Interviewer: The target is a DUF3077 domain-containing protein from Pseudomonas.

Target sequence: MLQRTIPDPPATLYTINQSVTQEEALNYASDLLRCIITTAYESGDNAEGTSRDLVFAVLHMAELAKAMVDRSLDCIVQPA

Starting antibody Fv: VH: QVQLQESGAELVRPGASVKLSCKASGYDITYYAANWVKQRPGQGLEWIGNITPQIDLVNYNQKFKDKATLTVDKSSNTAYIQLSSPTSEDSAVYYCTRMVPRRSYWGQGTTLTVSA VL: DIQLTQSPALMSASPGEKVTMTCSASSSVREIYWYQQKPRSSPKPWIYLTSNLASGVPARFSGSGSGTSYSLTISSMEAEDAATYYCQQDDLFPVTFGGGTKLELK

The predicted pose of the binder on its target:
Amino acid sequence: MLQRTIPDPPATLYTINQSVTQEEALNYASDLLRCIITTAYESGDNAEGTSRDLVFAVLHMAELAKAMVDRSLDCIVQPA
Amino acid sequence: QVQLQESGAELVRPGASVKLSCKASGYDITYYAANWVKQRPGQGLEWIGNITPQIDLVNYNQKFKDKATLTVDKSSNTAYIQLSSPTSEDSAVYYCTRMVPRRSYWGQGTTLTVSA
Amino acid sequence: DIQLTQSPALMSASPGEKVTMTCSASSSVREIYWYQQKPRSSPKPWIYLTSNLASGVPARFSGSGSGTSYSLTISSMEAEDAATYYCQQDDLFPVTFGGGTKLELK
């Protein structure tokens, strides 16, 4: 189950290093989206009514975003 | 080239905490989740969990949440797994890996033997 | 958790035979990954995103499937193909692997 804390505003989360490559940025976004999807699935699975509907909506939006990020990664990663 | 170099084989007594390392080279570990996989002799693969370094978000397989602690030292480009209160059931090869959907990279594995 | 069931657990094939092994998921997944492992070696990425061969993998290997049913096929068995093959999913955490199919040379 997801445990949420209210984080201090971490400089690292919102500070993007200018030397970050496109691959690095997209991979990190993809990993975060996987975490969001799993968290939303667990929260939605334990919820009912409107709350359940809203959380699964977040999950579906995250899945779409991840699909686009992963497509972008595939475009820049050369096949073997 | 991307490489994951794991620490050497360990022989520990039951209950003696152990920390295994995985040094990444050829890429910045900050931007890639680090995963750990356990394989007991003659058995299959079990995902222990991963860590997303910048926010230290750890996803544990529920089976291992009271056994394993995952950390990353960004300055040394190294991921760690600490195993608490080892028993003979923890004797296994431990792999670190940078996983799919792209090409995954696997360390060579660290053999942990917990004396009987 | 999404459970992956591989069949058969153990199989043998003579050189030149076609080999097919399966990976069944307990719920629908988007993609399956395959690994080859030989004794005393780490798993080697073999097939990614269901059907793409990893670098260095011979063209006699192929992967296919969708939903809950996936397979790995060797069009013509070679001695070097004897190994254990694992499937893997990462649609939802925890990441899970199948129990493996051990392929032996007959």
């Amino acid at each position: 189950m997801l445990q949420r804390t209210i984080p201090d505003p971490p400089a690292t989360l919102y500070t993007i290093n200018q030397s970050v490559t496109q691959e690095e940025a997209l991979n990190y976004a993809s990993d975060l989206l996987r975490c969001i999807i799993t968290t939303a699935y667990e929260s939605g699975d334990n919820a009912e009514g409107t709350s359940r509907d809203l959380v699964f909506a977040v999950l579906h939006m995250a899945e779409l975003a991840k699909a686009m990020v992963d497509r972008s990664l595939d475009c820049i990663v050369q096949p073997a | 080239q991307v490489q994951l170099q794991e620490s050497g084989a360990e022989l520990v007594r039951p209950g003696a905490s152990v920390k295994l390392s995985c040094k990444a080279s050829g890429y910045d570990i900050t931007y890639y989740a680090a995963n750990w996989v356990k394989q007991r002799p003659g058995q299959g693969l079990e995902w222990i969990g991963n860590i997303t370094p910048q926010i230290d978000l750890v996803n544990y397989n529920q089976k291992f949440k009271d056994k394993a602690t995952l950390t990353v030292d960004k300055s040394s480009n190294t991921a760690y797994i600490q195993l608490s209160s080892p028993t003979s059931e923890d004797s296994a090869v431990y792999y670190c890996t940078r996983m799919v959907p792209r090409r995954s990279y696997w360390g060579q594995g660290t053999t942990l033997t917990v004396s009987a | 958790d999404i459970q992956l069931t591989q069949s058969p657990a153990l199989m043998s094939a003579s050189p030149g035979e076609k080999v097919t092994m399966t990976c069944s998921a307990s719920s629908s997944v988007r993609e399956i990954y395959w690994y080859q492992q030989k004794p005393r070696s780490s798993p080697k990425p073999w097939i990614y995103l269901t059907s793409n061969l990893a670098s260095g993998v011979p063209a006699r290997f192929s992967g296919s499937g969708s939903g809950t049913s996936y397979s790995l096929t060797i069009s013509s068995m070679e001695a070097e193909d004897a190994a254990t093959y694992y499937c893997q999913q990462d649609d939802l955490f925890p990441v899970t692997f199948g129990g493996g199919t051990k392929l032996e040379l007959k």

Designer: Every structure and binding outcome here comes from computation, not measurement.

Interviewer: Numbering each chain sequentially, with H: for heavy, L: for light and no prefix for the target, what does H:R103F do?

Designer: H:R103, in CDR-H3, has no consistent contact with the target. Computed binding goes down sharply with phenylalanine, so the starting design remains the running best. The mutant cannot be placed reliably on the target, leaving no contacts to explain the loss.

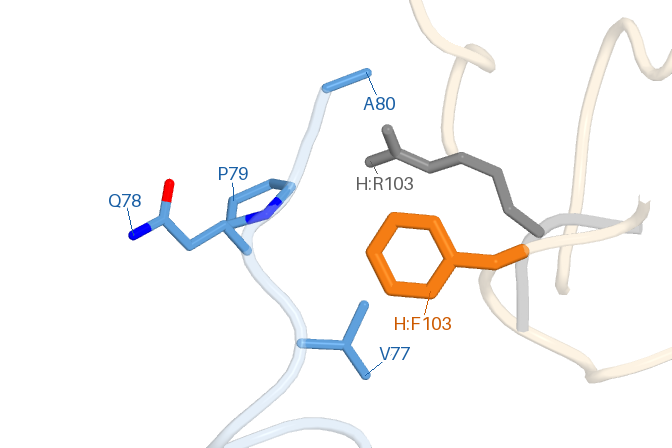
H:R103F is overlaid on the earlier design's pose near V77, Q78, P79 and A80, with the old side chain gray, the new one orange and target residues blue. Only one of the repeated predictions is pictured each time, with dashes for its possible hydrogen bonds; a bond that most other predictions lack is treated as absent in the text.

Interviewer: What about H:P101R, in the same loop?

Designer: The proline only grazes D70. Arginine is predicted to strengthen binding, and this mutant becomes the running best. H:R101 lies against D70 and forms salt bridges with D70 and D74, while the pose shifts and L:Y48 meets P79. A long, positive side chain probably suits these acids, which sit a helical turn apart.

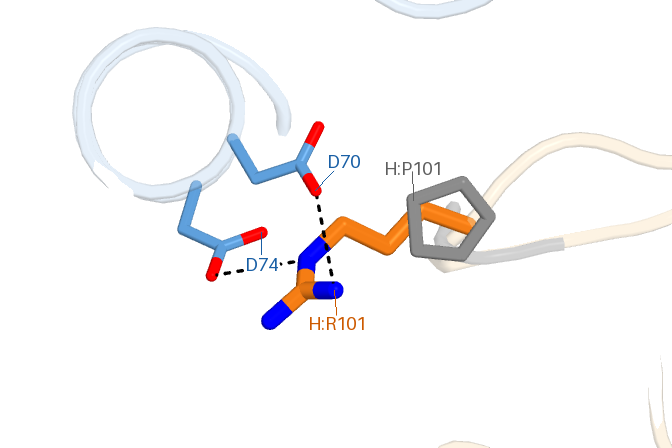
H:P101R is shown with D70 and D74.

Interviewer: And H:Y32H, in CDR-H1?

Designer: The tyrosine hydrogen-bonds to E23 and rests against E24 and N27. The mutant is inferior by the score and is dropped. Histidine keeps only the E24 contact, and despite some new contacts nearby, the backbone hydrogen bonds from H:Y31 to N27 and H:A33 to D31 disappear. The shorter ring probably cannot reach E23 or brace the loop as well.

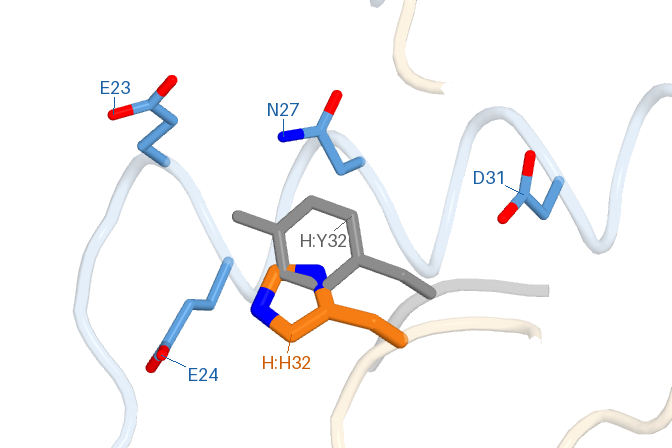
H:Y32H is shown with E23, E24, N27 and D31.

Interviewer: What does H:R103F do with H:R101 in place?

Designer: Here H:R103 just brushes A80. Computed binding is essentially unchanged, so the arginine stays. Phenylalanine settles against V77 and P79, but H:R102 and L:Y48 lose P79, so gains and losses may cancel.

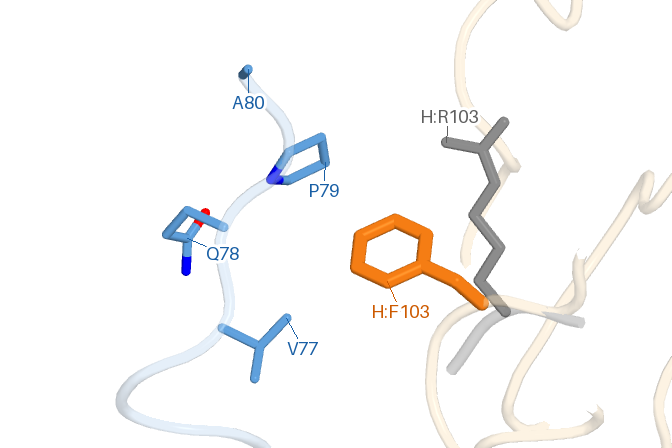
H:R103F is shown with V77, Q78, P79 and A80.

Interviewer: How does H:Y31F fare?

Designer: This CDR-H1 tyrosine sits against V20 and E24, and its backbone hydrogen-bonds to N27. The mutant is about level by the score and is not kept. Phenylalanine preserves those contacts and also touches Y28, suggesting that the hydroxyl contributes little.

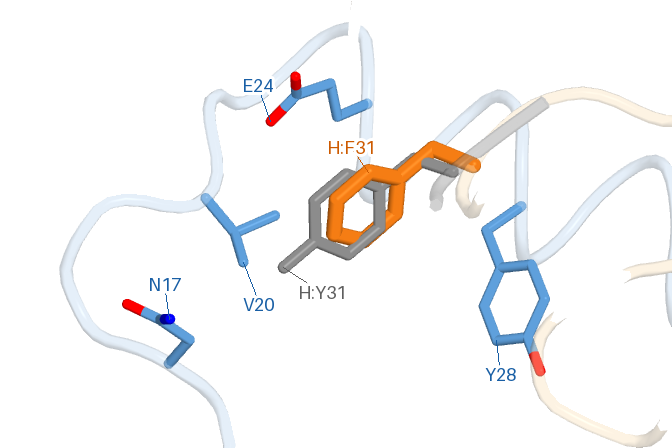
H:Y31F is shown with N17, V20, E24 and Y28.

Interviewer: What happens with H:V58I, in CDR-H2?

Designer: The valine makes a backbone-to-backbone hydrogen bond with T5. Isoleucine is expected neither to help nor to hurt, and the running best stands. The bond survives, as one might expect of a contact that needs no particular side chain.

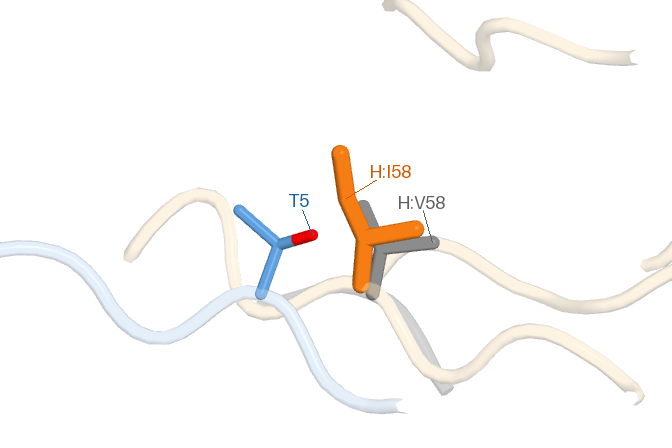
H:V58I is shown with T5.

Interviewer: What about L:D90R, on the light chain?

Designer: This CDR-L3 aspartate hydrogen-bonds to R34 through its backbone. Computed binding goes down, so the mutation is discarded. Arginine keeps that bond and L:F93 gains contacts, but H:Y32 loses its bond to E23 and L:Y48 leaves P79. A bulky, positive side chain may fit poorly beside R34.

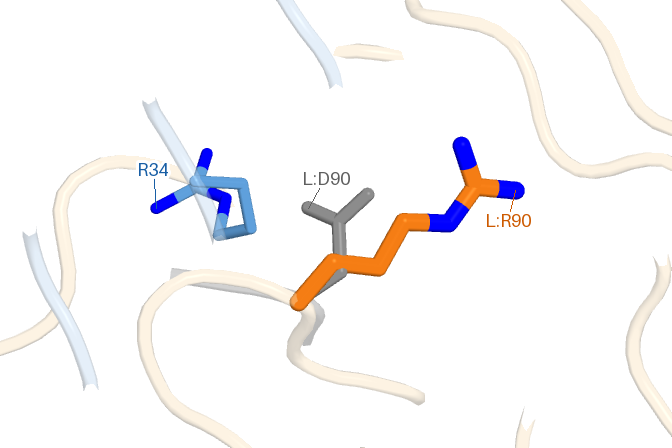
L:D90R is shown with R34.

Interviewer: And H:V100K, back in CDR-H3?

Designer: The valine makes only faint contact with N27. The mutant is superior by the score and takes over as the running best, carrying H:R101 with it. Lysine lies along N27 and forms a salt bridge with D31. Reaching that acid probably outweighs the salt bridge H:R101 loses with D70 in this model. H:R103 also comes to rest on P79 and A80.

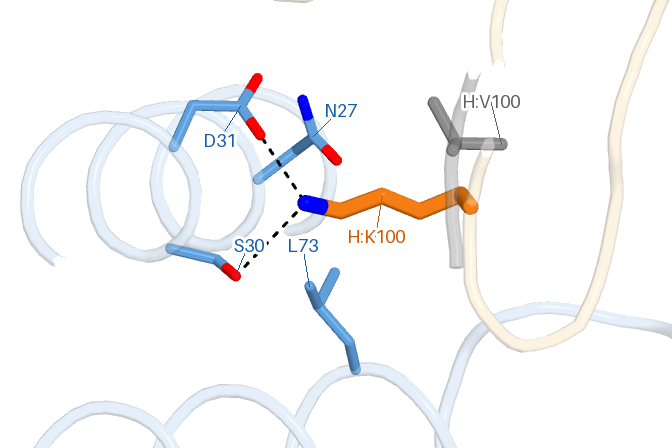
H:V100K is shown with N27, S30, D31 and L73.

Interviewer: What does H:A33N do?

Designer: The backbone of this CDR-H1 alanine hydrogen-bonds to D31. Asparagine is expected to hurt binding, so alanine stays. The bond persists and the new side chain presses against D31. Crowding is possible, but the contacts give no clear explanation.

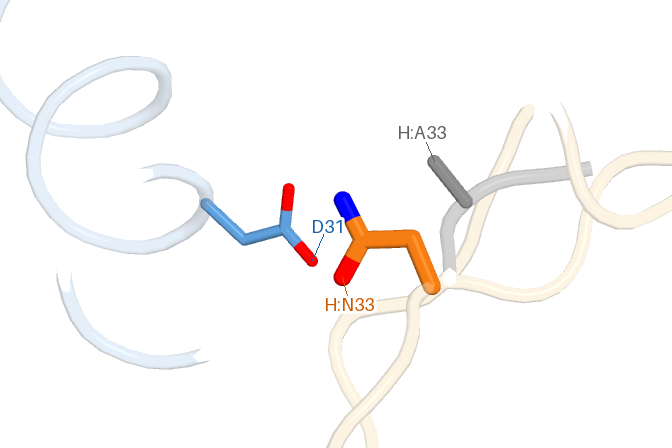
H:A33N is shown with D31.

Interviewer: How about H:Y31L?

Designer: In the running best, the tyrosine covers V20, E24 and Y28, with its backbone bonded to N27. Leucine is predicted to weaken binding and is set aside. It keeps everything except V20. Since phenylalanine reaches V20 and is tolerated, an aromatic ring probably spans this patch better.

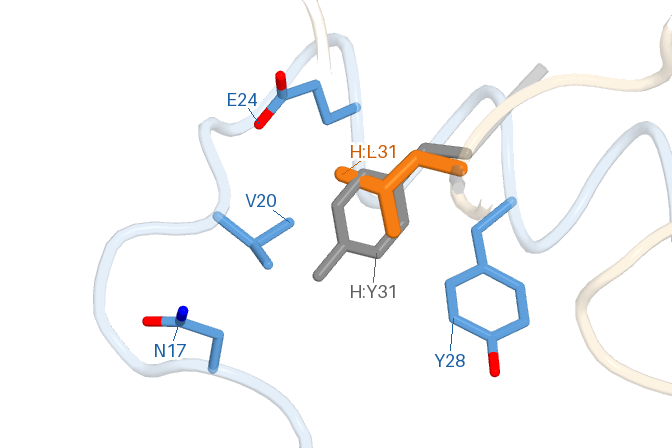
H:Y31L is shown with N17, V20, E24 and Y28.

Interviewer: And H:R103F with both H:K100 and H:R101 present?

Designer: H:R103 now lies against Q78, P79 and A80 and hydrogen-bonds to the Q78 backbone. Computed binding goes up, making this mutant the running best. The ring nestles against E23, L73 and Q78, while H:R98 gains a salt bridge with E23 and H:K100 meets L73. This same mutation is strongly unfavorable in the starting design and neutral with H:R101 alone, so the earlier mutations probably position the loop where the ring can be useful.

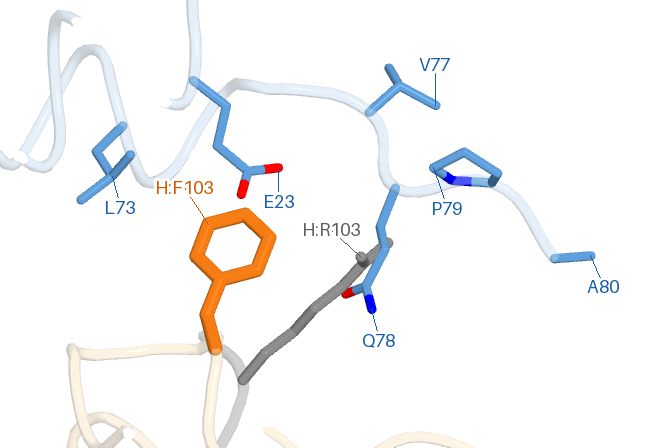
H:R103F is shown with E23, L73, V77, Q78, P79 and A80.

Interviewer: What happens with H:R101E?

Designer: In the current model, the arginine contacts both D70 and D74 and forms salt bridges with them. The mutant is far inferior by the score and is dropped. Glutamate finds a salt bridge with K66 but puts negative charge near D70, and H:R98 loses E23. Although H:R102 picks up D74, that apparently cannot make up for the lost pairing and the likely repulsion.

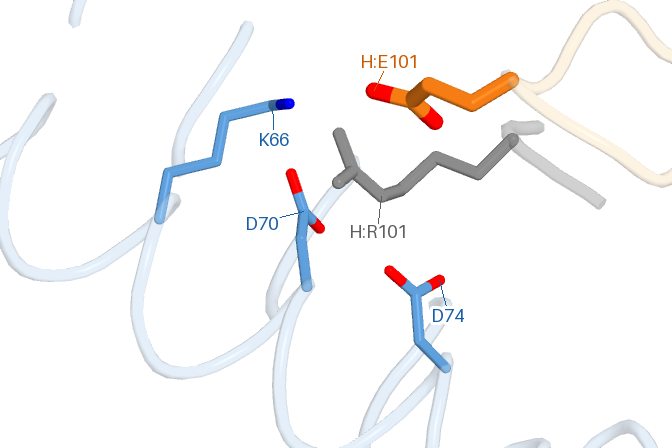
H:R101E is shown with K66, D70 and D74.

Interviewer: And H:R101P, restoring the original residue?

Designer: It replaces the same arginine, paired with D70 and D74. Proline is predicted to weaken binding greatly, so H:R101 remains. The proline has no lasting target contact, the pose shifts, H:R98 loses E23, and both H:K100 and H:F103 leave L73. This suggests that the arginine anchors the loop for its neighbors.

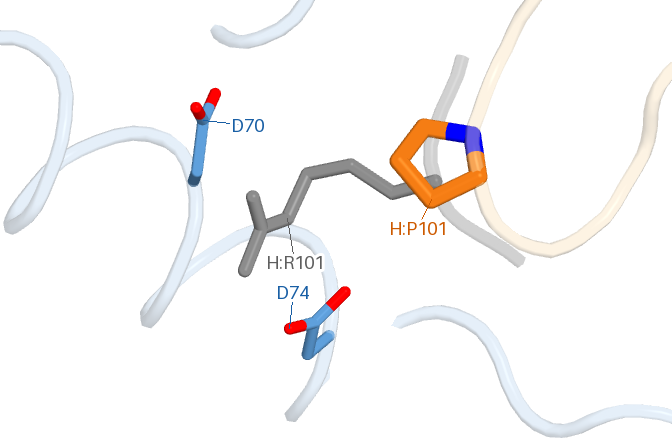
H:R101P is shown with D70 and D74.

Interviewer: What does L:D90Y do?

Designer: The aspartate still has its backbone bond to R34. Computed binding goes down steeply, and the running best is unchanged. Tyrosine keeps the bond and leans on R34, but heavy-chain contacts rearrange: H:T52 loses C35, H:R98 loses E23 and H:K100 loses S30. As with arginine here, bulk may disturb the wider interface.

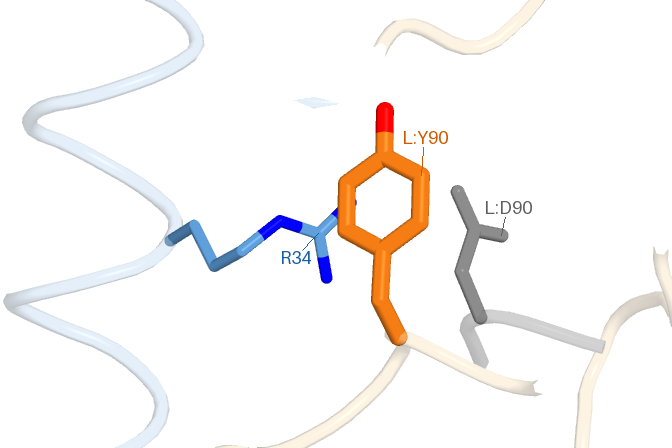
L:D90Y is shown with R34.

Interviewer: And L:D90N?

Designer: Again the aspartate's contact is its backbone bond to R34. The mutant is roughly equal by the score and is not carried forward. Asparagine retains that bond and adds a side-chain hydrogen bond to R34. Small size therefore seems to matter more here than negative charge.

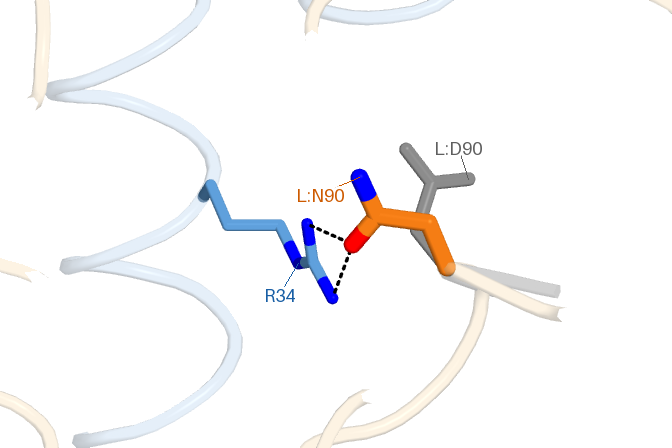
L:D90N is shown with R34.

Interviewer: Which design is best overall?

Designer: The one combining H:P101R, H:V100K and H:R103F. It is far superior to the start by the score, though its predicted interface is only moderately confident.

Final sequence: VH: QVQLQESGAELVRPGASVKLSCKASGYDITYYAANWVKQRPGQGLEWIGNITPQIDLVNYNQKFKDKATLTVDKSSNTAYIQLSSPTSEDSAVYYCTRMKRRFSYWGQGTTLTVSA VL: DIQLTQSPALMSASPGEKVTMTCSASSSVREIYWYQQKPRSSPKPWIYLTSNLASGVPARFSGSGSGTSYSLTISSMEAEDAATYYCQQDDLFPVTFGGGTKLELK

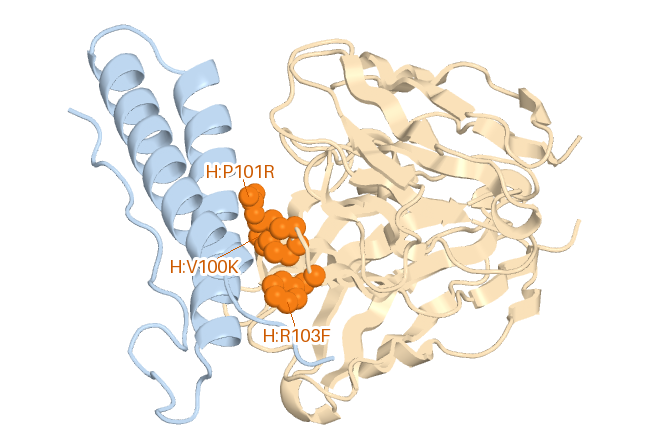
The whole final complex shows the target in pale blue, the binder in pale orange and the side chains that differ from the start as orange spheres.

Interviewer: What does this target want from a binder?

Designer: The predictions favor long, positive CDR-H3 side chains facing the acids on its helices: arginine at H:101 for D70 and D74, and lysine at H:100 for D31, supported by H:R98 at E23. Phenylalanine at H:103, against L73, is favored only once H:K100 and H:R101 are both present.

In CDR-H1, they favor an aromatic ring at H:31 across V20, E24 and Y28, tyrosine at H:32 to reach E23, and alanine over asparagine at H:33 beside D31. At L:90, next to R34, a compact aspartate or asparagine fits.

They disfavor glutamate or proline at H:101, leucine at H:31, histidine at H:32 and bulky residues at L:90. An added contact is not enough by itself, since its predicted value depends on what the rest of the interface keeps.